Designing a minibinder against a Desulfobacterales adhesin

The site on this Desulfobacterales adhesin mixes aromatic and aliphatic side chains with polar loops and exposed backbone. A binder has to cover the greasy surface while supplying partners for the polar groups it takes out of water. All structures and binding outcomes here are computed predictions, not laboratory measurements.

Target sequence: MINVSKPAQEQVRMYFEGKEIAPIRIFLNSGGCGGPSLAMALDEKKDTDDVFTFDDIEYVIDKDLLEKAGPVDIDFEGTGFRLESGLKPTGGCTGCSGGTCGS

Starting binder sequence: SLSVEEIVRRFEREMEEMVEREKDKDSFLQEAVRFSKRFNREIRRHPLYREIIRRILRMIRKSENPYYFVFLAHLGQ

Co-folded model of the target and the binder:
Amino acid sequence: MINVSKPAQEQVRMYFEGKEIAPIRIFLNSGGCGGPSLAMALDEKKDTDDVFTFDDIEYVIDKDLLEKAGPVDIDFEGTGFRLESGLKPTGGCTGCSGGTCGS
Amino acid sequence: SLSVEEIVRRFEREMEEMVEREKDKDSFLQEAVRFSKRFNREIRRHPLYREIIRRILRMIRKSENPYYFVFLAHLGQ
């Protein structure tokens, strides 16, 4: 499932004020240290997506990705969005500061 | 050391250039997220970090280009 906090919904609504509303795609970013992470961008809905609606804004995510990553929590704190999920960090990255990545 | 205005203008230029050279959306989105996260790390120690982020976010909110949303979504983390 996808959950979007009230602060995050407000920030998204503020972005769309005066603009044409479009779906927000949650997708996998091949990050550096710490492994892959979820990201957001505007995109069209696809037949392979699950669709969730908050405050009249549609959030779309590939069904296979949601099954692997769920649950997904989208929040906003301070100056930025935070996307949390059930994705498990892989130990692929080396060279992180002195310790283990992700912990 | 760059002023707040120069940092914001540099970000705007980089963002515009990234959108202009876009060849496929998936590649662009991966690059945009990486760039935004790298930018966060570079300016996190700046004493005016929050002001820099706020100015960039305000600039993006004024834009009508939907490609700019991904930068807004990943700045300030």

The 77-residue binder sets helix 2 against target Phe27, Asn29, Ala39 and Ala41, helix 3 against target Thr79, and helix 4 against target Tyr15, Ile24 and Ala39 to Leu42. Each candidate is made from, and compared with, the best sequence so far, called the working design. Edits carry forward only where stated.

Carrying p.Lys25Leu, p.Arg61Leu and p.Glu64Leu, the first candidate is predicted to be a weaker binder than the starting design. Binder position 25 loses its salt bridge to target Asp43 and its hydrogen bond to the target Leu42 backbone. Binder Leu61 trades a hydrogen bond to target Gln11 for packing against target Met14 and Tyr15, while binder Leu64 only grazes the surface. The lost polar contacts may outweigh the new packing.

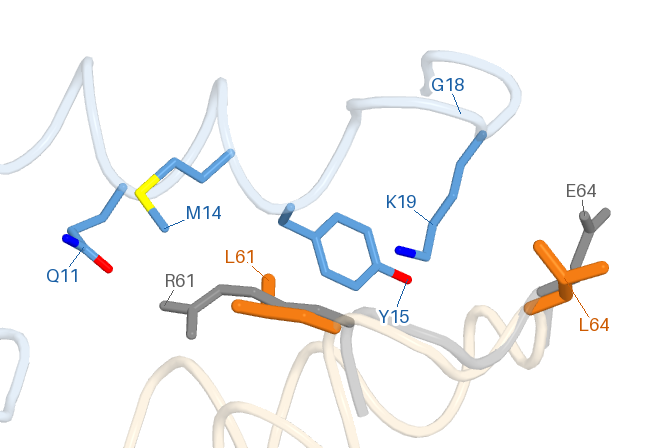
Edits p.Arg61Leu and p.Glu64Leu, with old side chains gray, new ones orange, and target Gln11, Met14, Tyr15 and Lys19 blue. Dashes in these pictures mark polar contacts in a single prediction; the text goes by what most predictions agree on, which may be fewer bonds.

Predicted binding after p.Glu14Arg, p.Glu16Arg and p.Leu57Arg is better, and this candidate becomes the working design. Binder Leu57 hardly reaches target Thr79, whereas the longer arginine hydrogen-bonds to that residue's backbone and lies against target Phe76. This is a plausible source of the gain, although the helix 1 edits, which make no lasting contact, could contribute through overall charge.

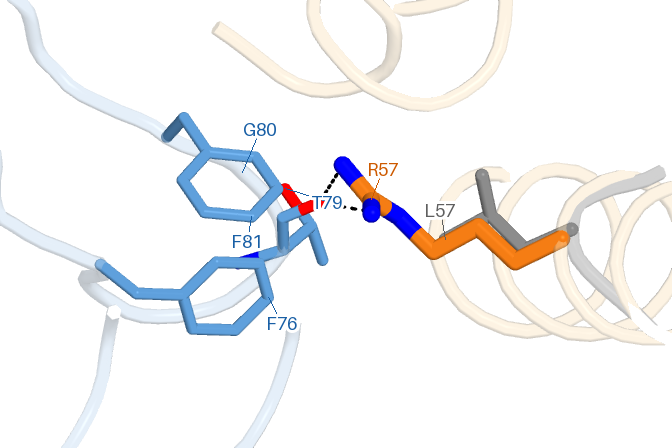
Edit p.Leu57Arg with target Phe76, Thr79, Gly80 and Phe81.

The sequence containing p.Ile53Thr, p.Arg61Leu and p.Phe69Met is predicted to bind far more loosely. Binder Phe69 fits among target Tyr15, Ile24, Met40, Ala41 and Leu42, and methionine there loses Met40. Binder position 61 also loses target Met14, while position 53 stays marginal. A flexible chain may fill this hydrophobic patch less well than a flat ring.

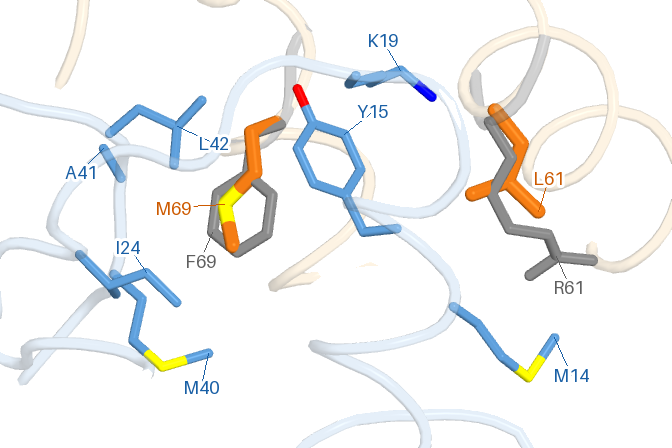
Edits p.Phe69Met and p.Arg61Leu with target Met14, Tyr15, Ile24 and Met40.

With p.Tyr49Phe and p.Ala73Thr, the binder is expected to be weaker than the working design. Binder Phe49 lacks the hydroxyl that bonds to target Thr79, and binder position 73 shifts from target Met40 to Ala39. Next door, binder His74 moves its hydrogen bond from the backbone of target Met40 to that of Leu38, suggesting that the branched threonine disturbs how helix 4 sits.

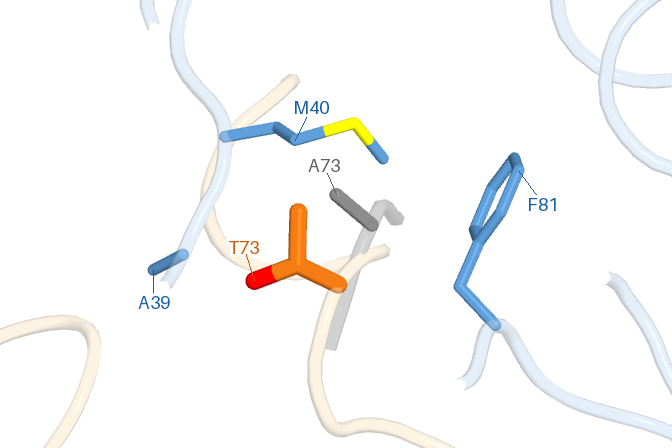
Edit p.Ala73Thr with target Ala39, Met40 and Phe81.

After p.Leu29Phe, p.Arg34Met and p.Val70Thr, computed binding is on par with the working design. Binder Phe29 covers target Phe27 and Ala41 just as leucine does, binder position 34 stays peripheral, and binder Thr70 eases off target Ala41. Binder Lys25 loses its hydrogen bond to the target Leu42 backbone, so that bond appears dispensable.

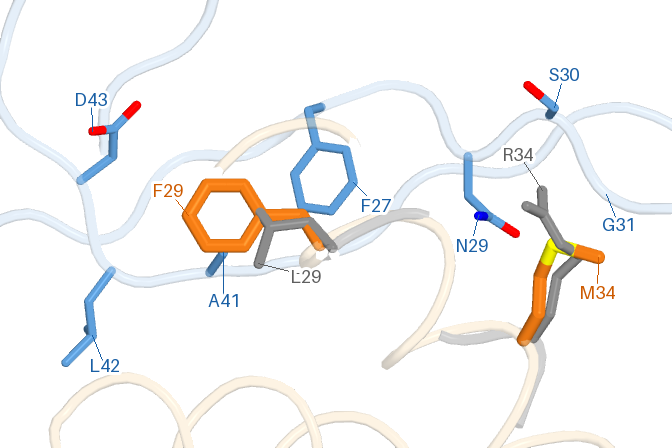
Edits p.Leu29Phe and p.Arg34Met with target Phe27, Asn29 and Ala41.

The candidate containing p.Arg34Tyr, p.Lys37Gln and p.Pro66Glu binds with unchanged tightness in the prediction. Binder position 37 gives up its hydrogen bond to target Ser37, binder Tyr34 finds no stable partner, and binder Glu66 settles against target Leu42. These changes are either minor or offset one another.

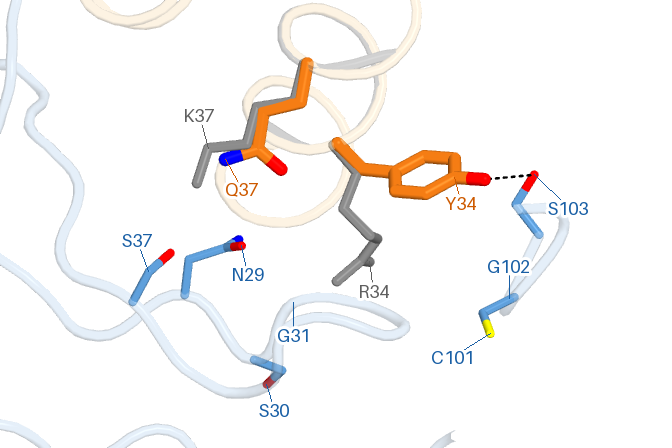
Edits p.Arg34Tyr and p.Lys37Gln with target Asn29, Ser30, Gly31 and Ser37.

Carrying p.Tyr49Phe and p.Ile60Pro, the binder is predicted to be about as strong as the working design. The hydroxyl bond to target Thr79 goes again, and binder Arg61 loses contacts with target Met14 and Lys19. A new salt bridge from binder Glu64 to target Lys19 may compensate. Proline usually strains a helix, but no net cost shows here.

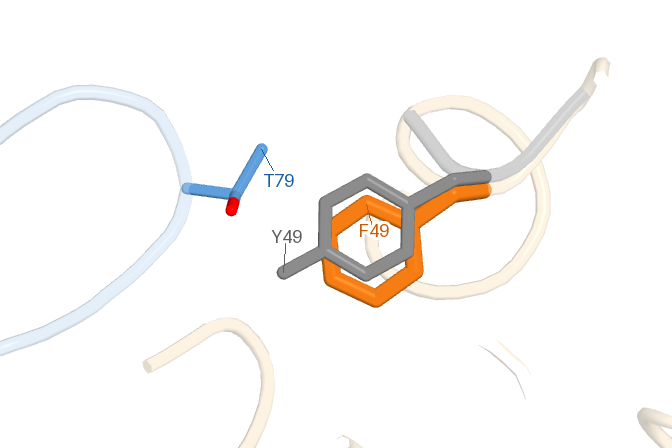
Edit p.Tyr49Phe with target Thr79.

Modelled binding after p.Leu2Pro and p.Leu72Phe is better, and both edits join the working design. Binder Leu72 only brushes target Tyr15 and Phe81, whereas phenylalanine rests against both rings and target Gln11. Binder Gly76 also gains a backbone hydrogen bond with target Gly80. Since binder position 2 has no lasting contact, the larger ring filling space between target aromatics is the likelier cause.

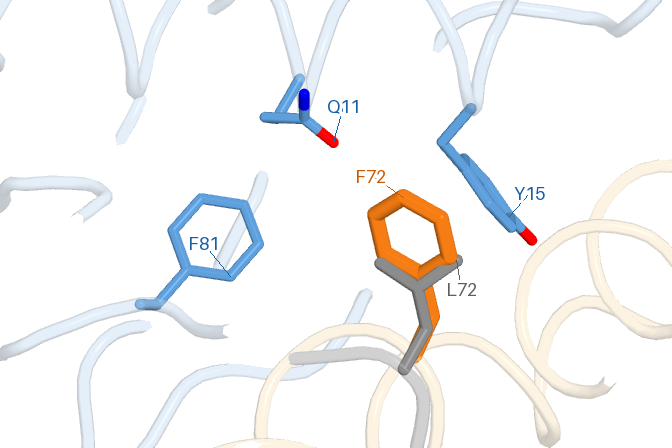
Edit p.Leu72Phe with target Gln11, Tyr15 and Phe81.

The sequence containing p.Tyr49Asn, p.Phe69Trp and p.Ala73Phe is computed to bind more loosely. Binder Trp69 reaches target Phe16 but leaves target Ile24, Met40 and Ala41, which binder Phe73 now covers. Binder Phe72 loses target Gln11, and binder Asn49 falls short of target Thr79. Enlarging nearby side chains together may crowd this face of helix 4.

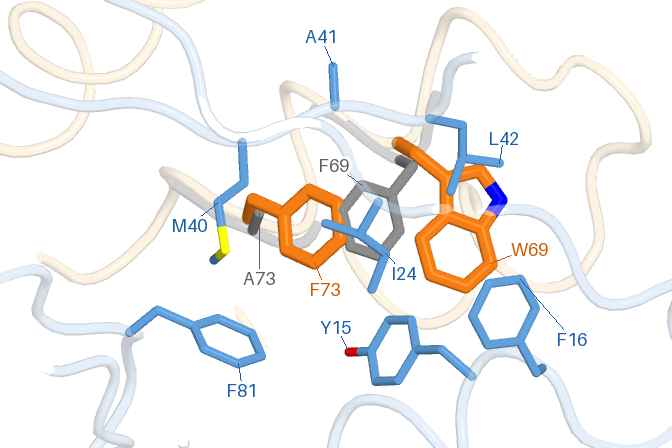
Edits p.Phe69Trp and p.Ala73Phe with target Tyr15, Phe16, Ile24, Met40 and Phe81.

With p.Gln30His and p.Gln77Arg, the binder is predicted to be weaker. Binder His30 keeps a hydrogen bond to target Asn29 but drops those to the backbone of target Leu28 and Ser30. Binder Arg77 loses glutamine's bond to the target Phe81 backbone and brings positive charge close to target Arg82, where repulsion is plausible. Either edit could be responsible.

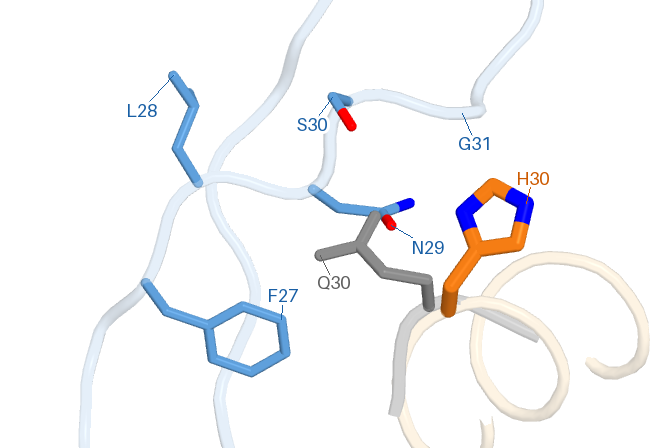
Edit p.Gln30His with target Phe27, Leu28, Asn29, Ser30 and Gly31.

Predicted binding after p.Gln30His and p.Gly76Leu is far worse than that of the working design. Binder His30 sheds the same backbone bonds, and binder Val33 loses target Phe27 and Ala39. Binder Leu76 presses against target Thr79 and Gly80, replacing the hydrogen bonds that glycine makes to them. A side chain here probably keeps the two backbones from pairing.

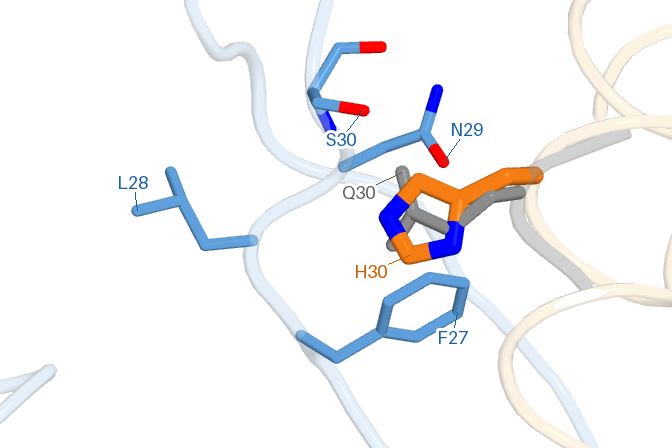
Edit p.Gln30His with target Phe27, Leu28, Asn29 and Ser30.

The candidate containing p.Lys37Leu and p.Pro66Met is expected to bind about as tightly as the working design. Binder Met66 spreads across target Tyr15, Phe16, Lys19 and Leu42. Meanwhile, hydrogen bonds from binder Lys37 to target Ser37 and from binder Ser63 to target Lys19 disappear. The added packing may simply balance these losses.

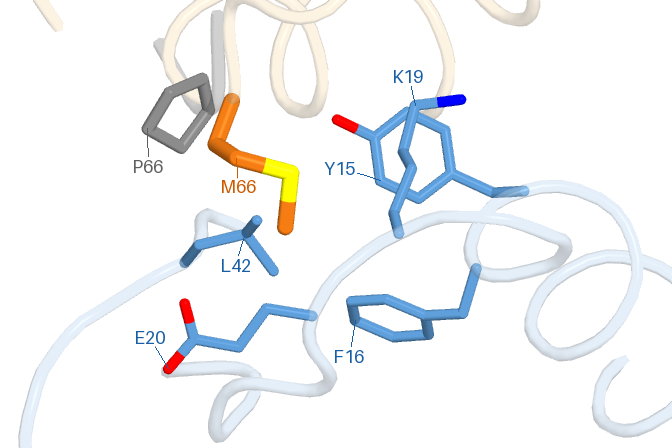
Edit p.Pro66Met with target Tyr15, Phe16, Lys19 and Leu42.

Carrying p.Arg50Pro, p.Ser63Ile and p.Gln77Tyr, the binder is modelled as weaker. Binder Tyr77 lies against target Phe81 and Arg82 but lacks the hydrogen bond to the Phe81 backbone. Binder Pro50 withdraws from target Thr79, and binder Ile63 loses the bond to target Lys19. Aromatic contact seems not to repay these combined losses.

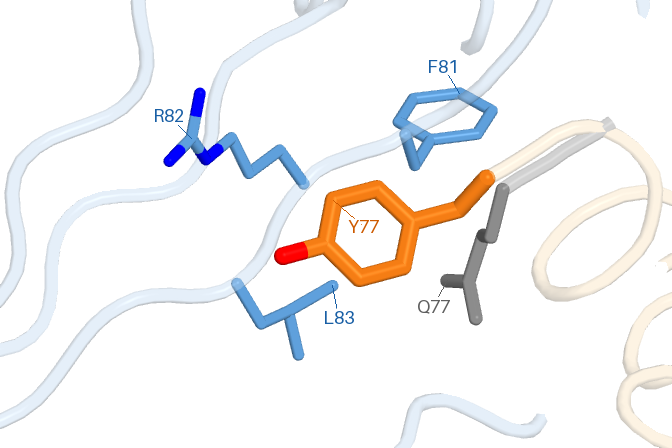
Edit p.Gln77Tyr with target Phe81, Arg82 and Leu83.

After p.Arg57Asn and p.Phe69Leu, computed binding is worse. The short binder Asn57 reaches neither target Phe76 nor the target Thr79 backbone. Binder Leu69 misses target Met40, as methionine and tryptophan do at that position. This suggests that phenylalanine's shape matters, though position 69 is never edited alone.

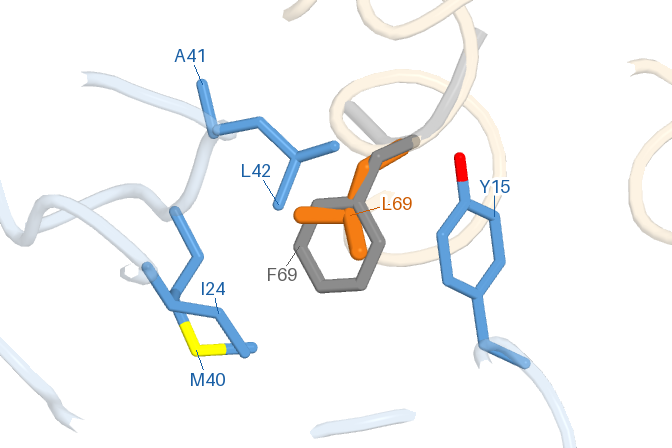
Edit p.Phe69Leu with target Tyr15, Ile24, Met40, Ala41 and Leu42.

The sequence containing p.His74Leu and p.Gly76Pro is predicted to bind more loosely. Binder Leu74 has no side-chain group to hydrogen-bond with the target Met40 backbone. Binder Pro76 keeps a bond to target Thr79 but loses the one to target Gly80, perhaps because proline is rigid and has no amide hydrogen. Binder Gln30 and Val33 also lose contacts, hinting at a wider shift.

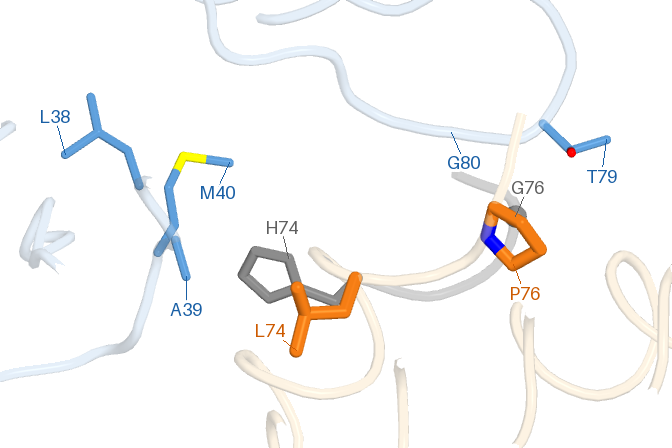
Edits p.Gly76Pro and p.His74Leu with target Ala39, Met40, Thr79 and Gly80.

With p.Glu12Arg, p.Arg14Glu and p.Arg61Leu, predicted strength is much the same as the working design's. The helix 1 positions stay out of contact. Binder Leu61 gives up a salt bridge to target Glu17 and a bond to the target Met14 backbone, but lies against target Met14 and Tyr15 and keeps its backbone bond to target Lys19. The earlier declines involving this leucine may therefore owe more to its companion edits.

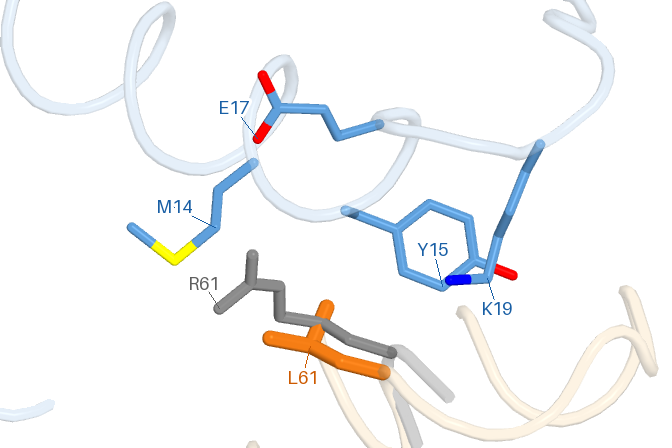
Edit p.Arg61Leu with target Met14, Tyr15, Glu17 and Lys19.

Modelled binding after p.Gln30Tyr and p.Leu75Val is on par with the working design. Binder Tyr30 forfeits glutamine's hydrogen bonds to target Leu28, Asn29 and Ser30, while binder position 75 remains at the fringe. The contacts do not explain this tolerance, but it suggests that the histidine candidates may suffer mainly from their edits at binder positions 76 and 77.

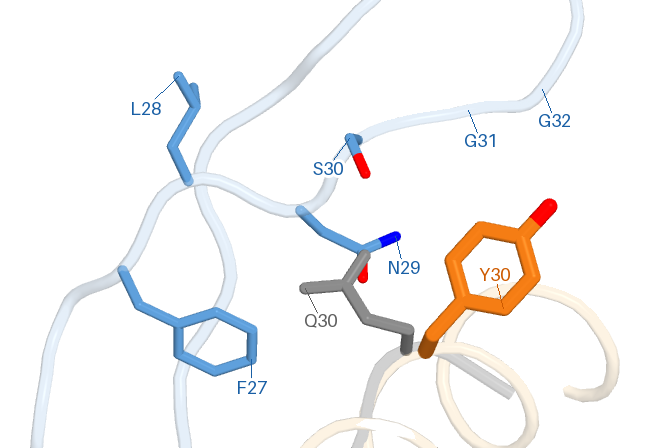
Edit p.Gln30Tyr with target Leu28, Asn29, Ser30 and Gly31.

The best design overall carries p.Leu2Pro, p.Glu14Arg, p.Glu16Arg, p.Leu57Arg and p.Leu72Phe. It is predicted to bind better than the start, and its interface is modelled with confidence.

Final binder sequence: SPSVEEIVRRFERRMREMVEREKDKDSFLQEAVRFSKRFNREIRRHPLYREIIRRIRRMIRKSENPYYFVFFAHLGQ

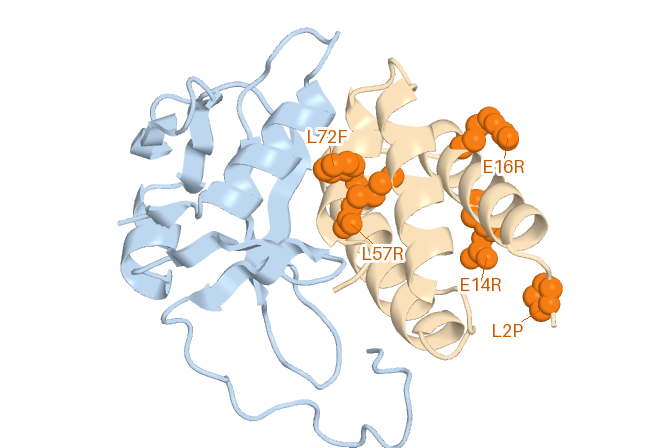
The whole final complex, with the target pale blue, the binder pale orange, and side chains that differ from the start as orange spheres.

The predictions favor a hydrophobic core on binder helix 4: phenylalanine at 69 over target Tyr15, Ile24 and Met40, phenylalanine at 72 against target Tyr15 and Phe81, and a small alanine at 73. Around it they favor hydrogen bonds to the target's backbone, from binder Arg57 to target Thr79, binder His74 to target Met40, binder Gly76 to target Gly80 and binder Gln77 to target Phe81. Binder Lys25 may be worth keeping opposite target Asp43. Because the edits come in groups, each preference is an inference.

Binder positions 29, 34, 37, 61 and 66 accept some variety, and position 30 accepts tyrosine, without predicted gain. The changes to avoid are replacing binder Phe69, adding bulk at binder 73, putting a side chain at binder 76, placing positive charge beside target Arg82, and trading the backbone bonds of the binder's C-terminal end for packing alone.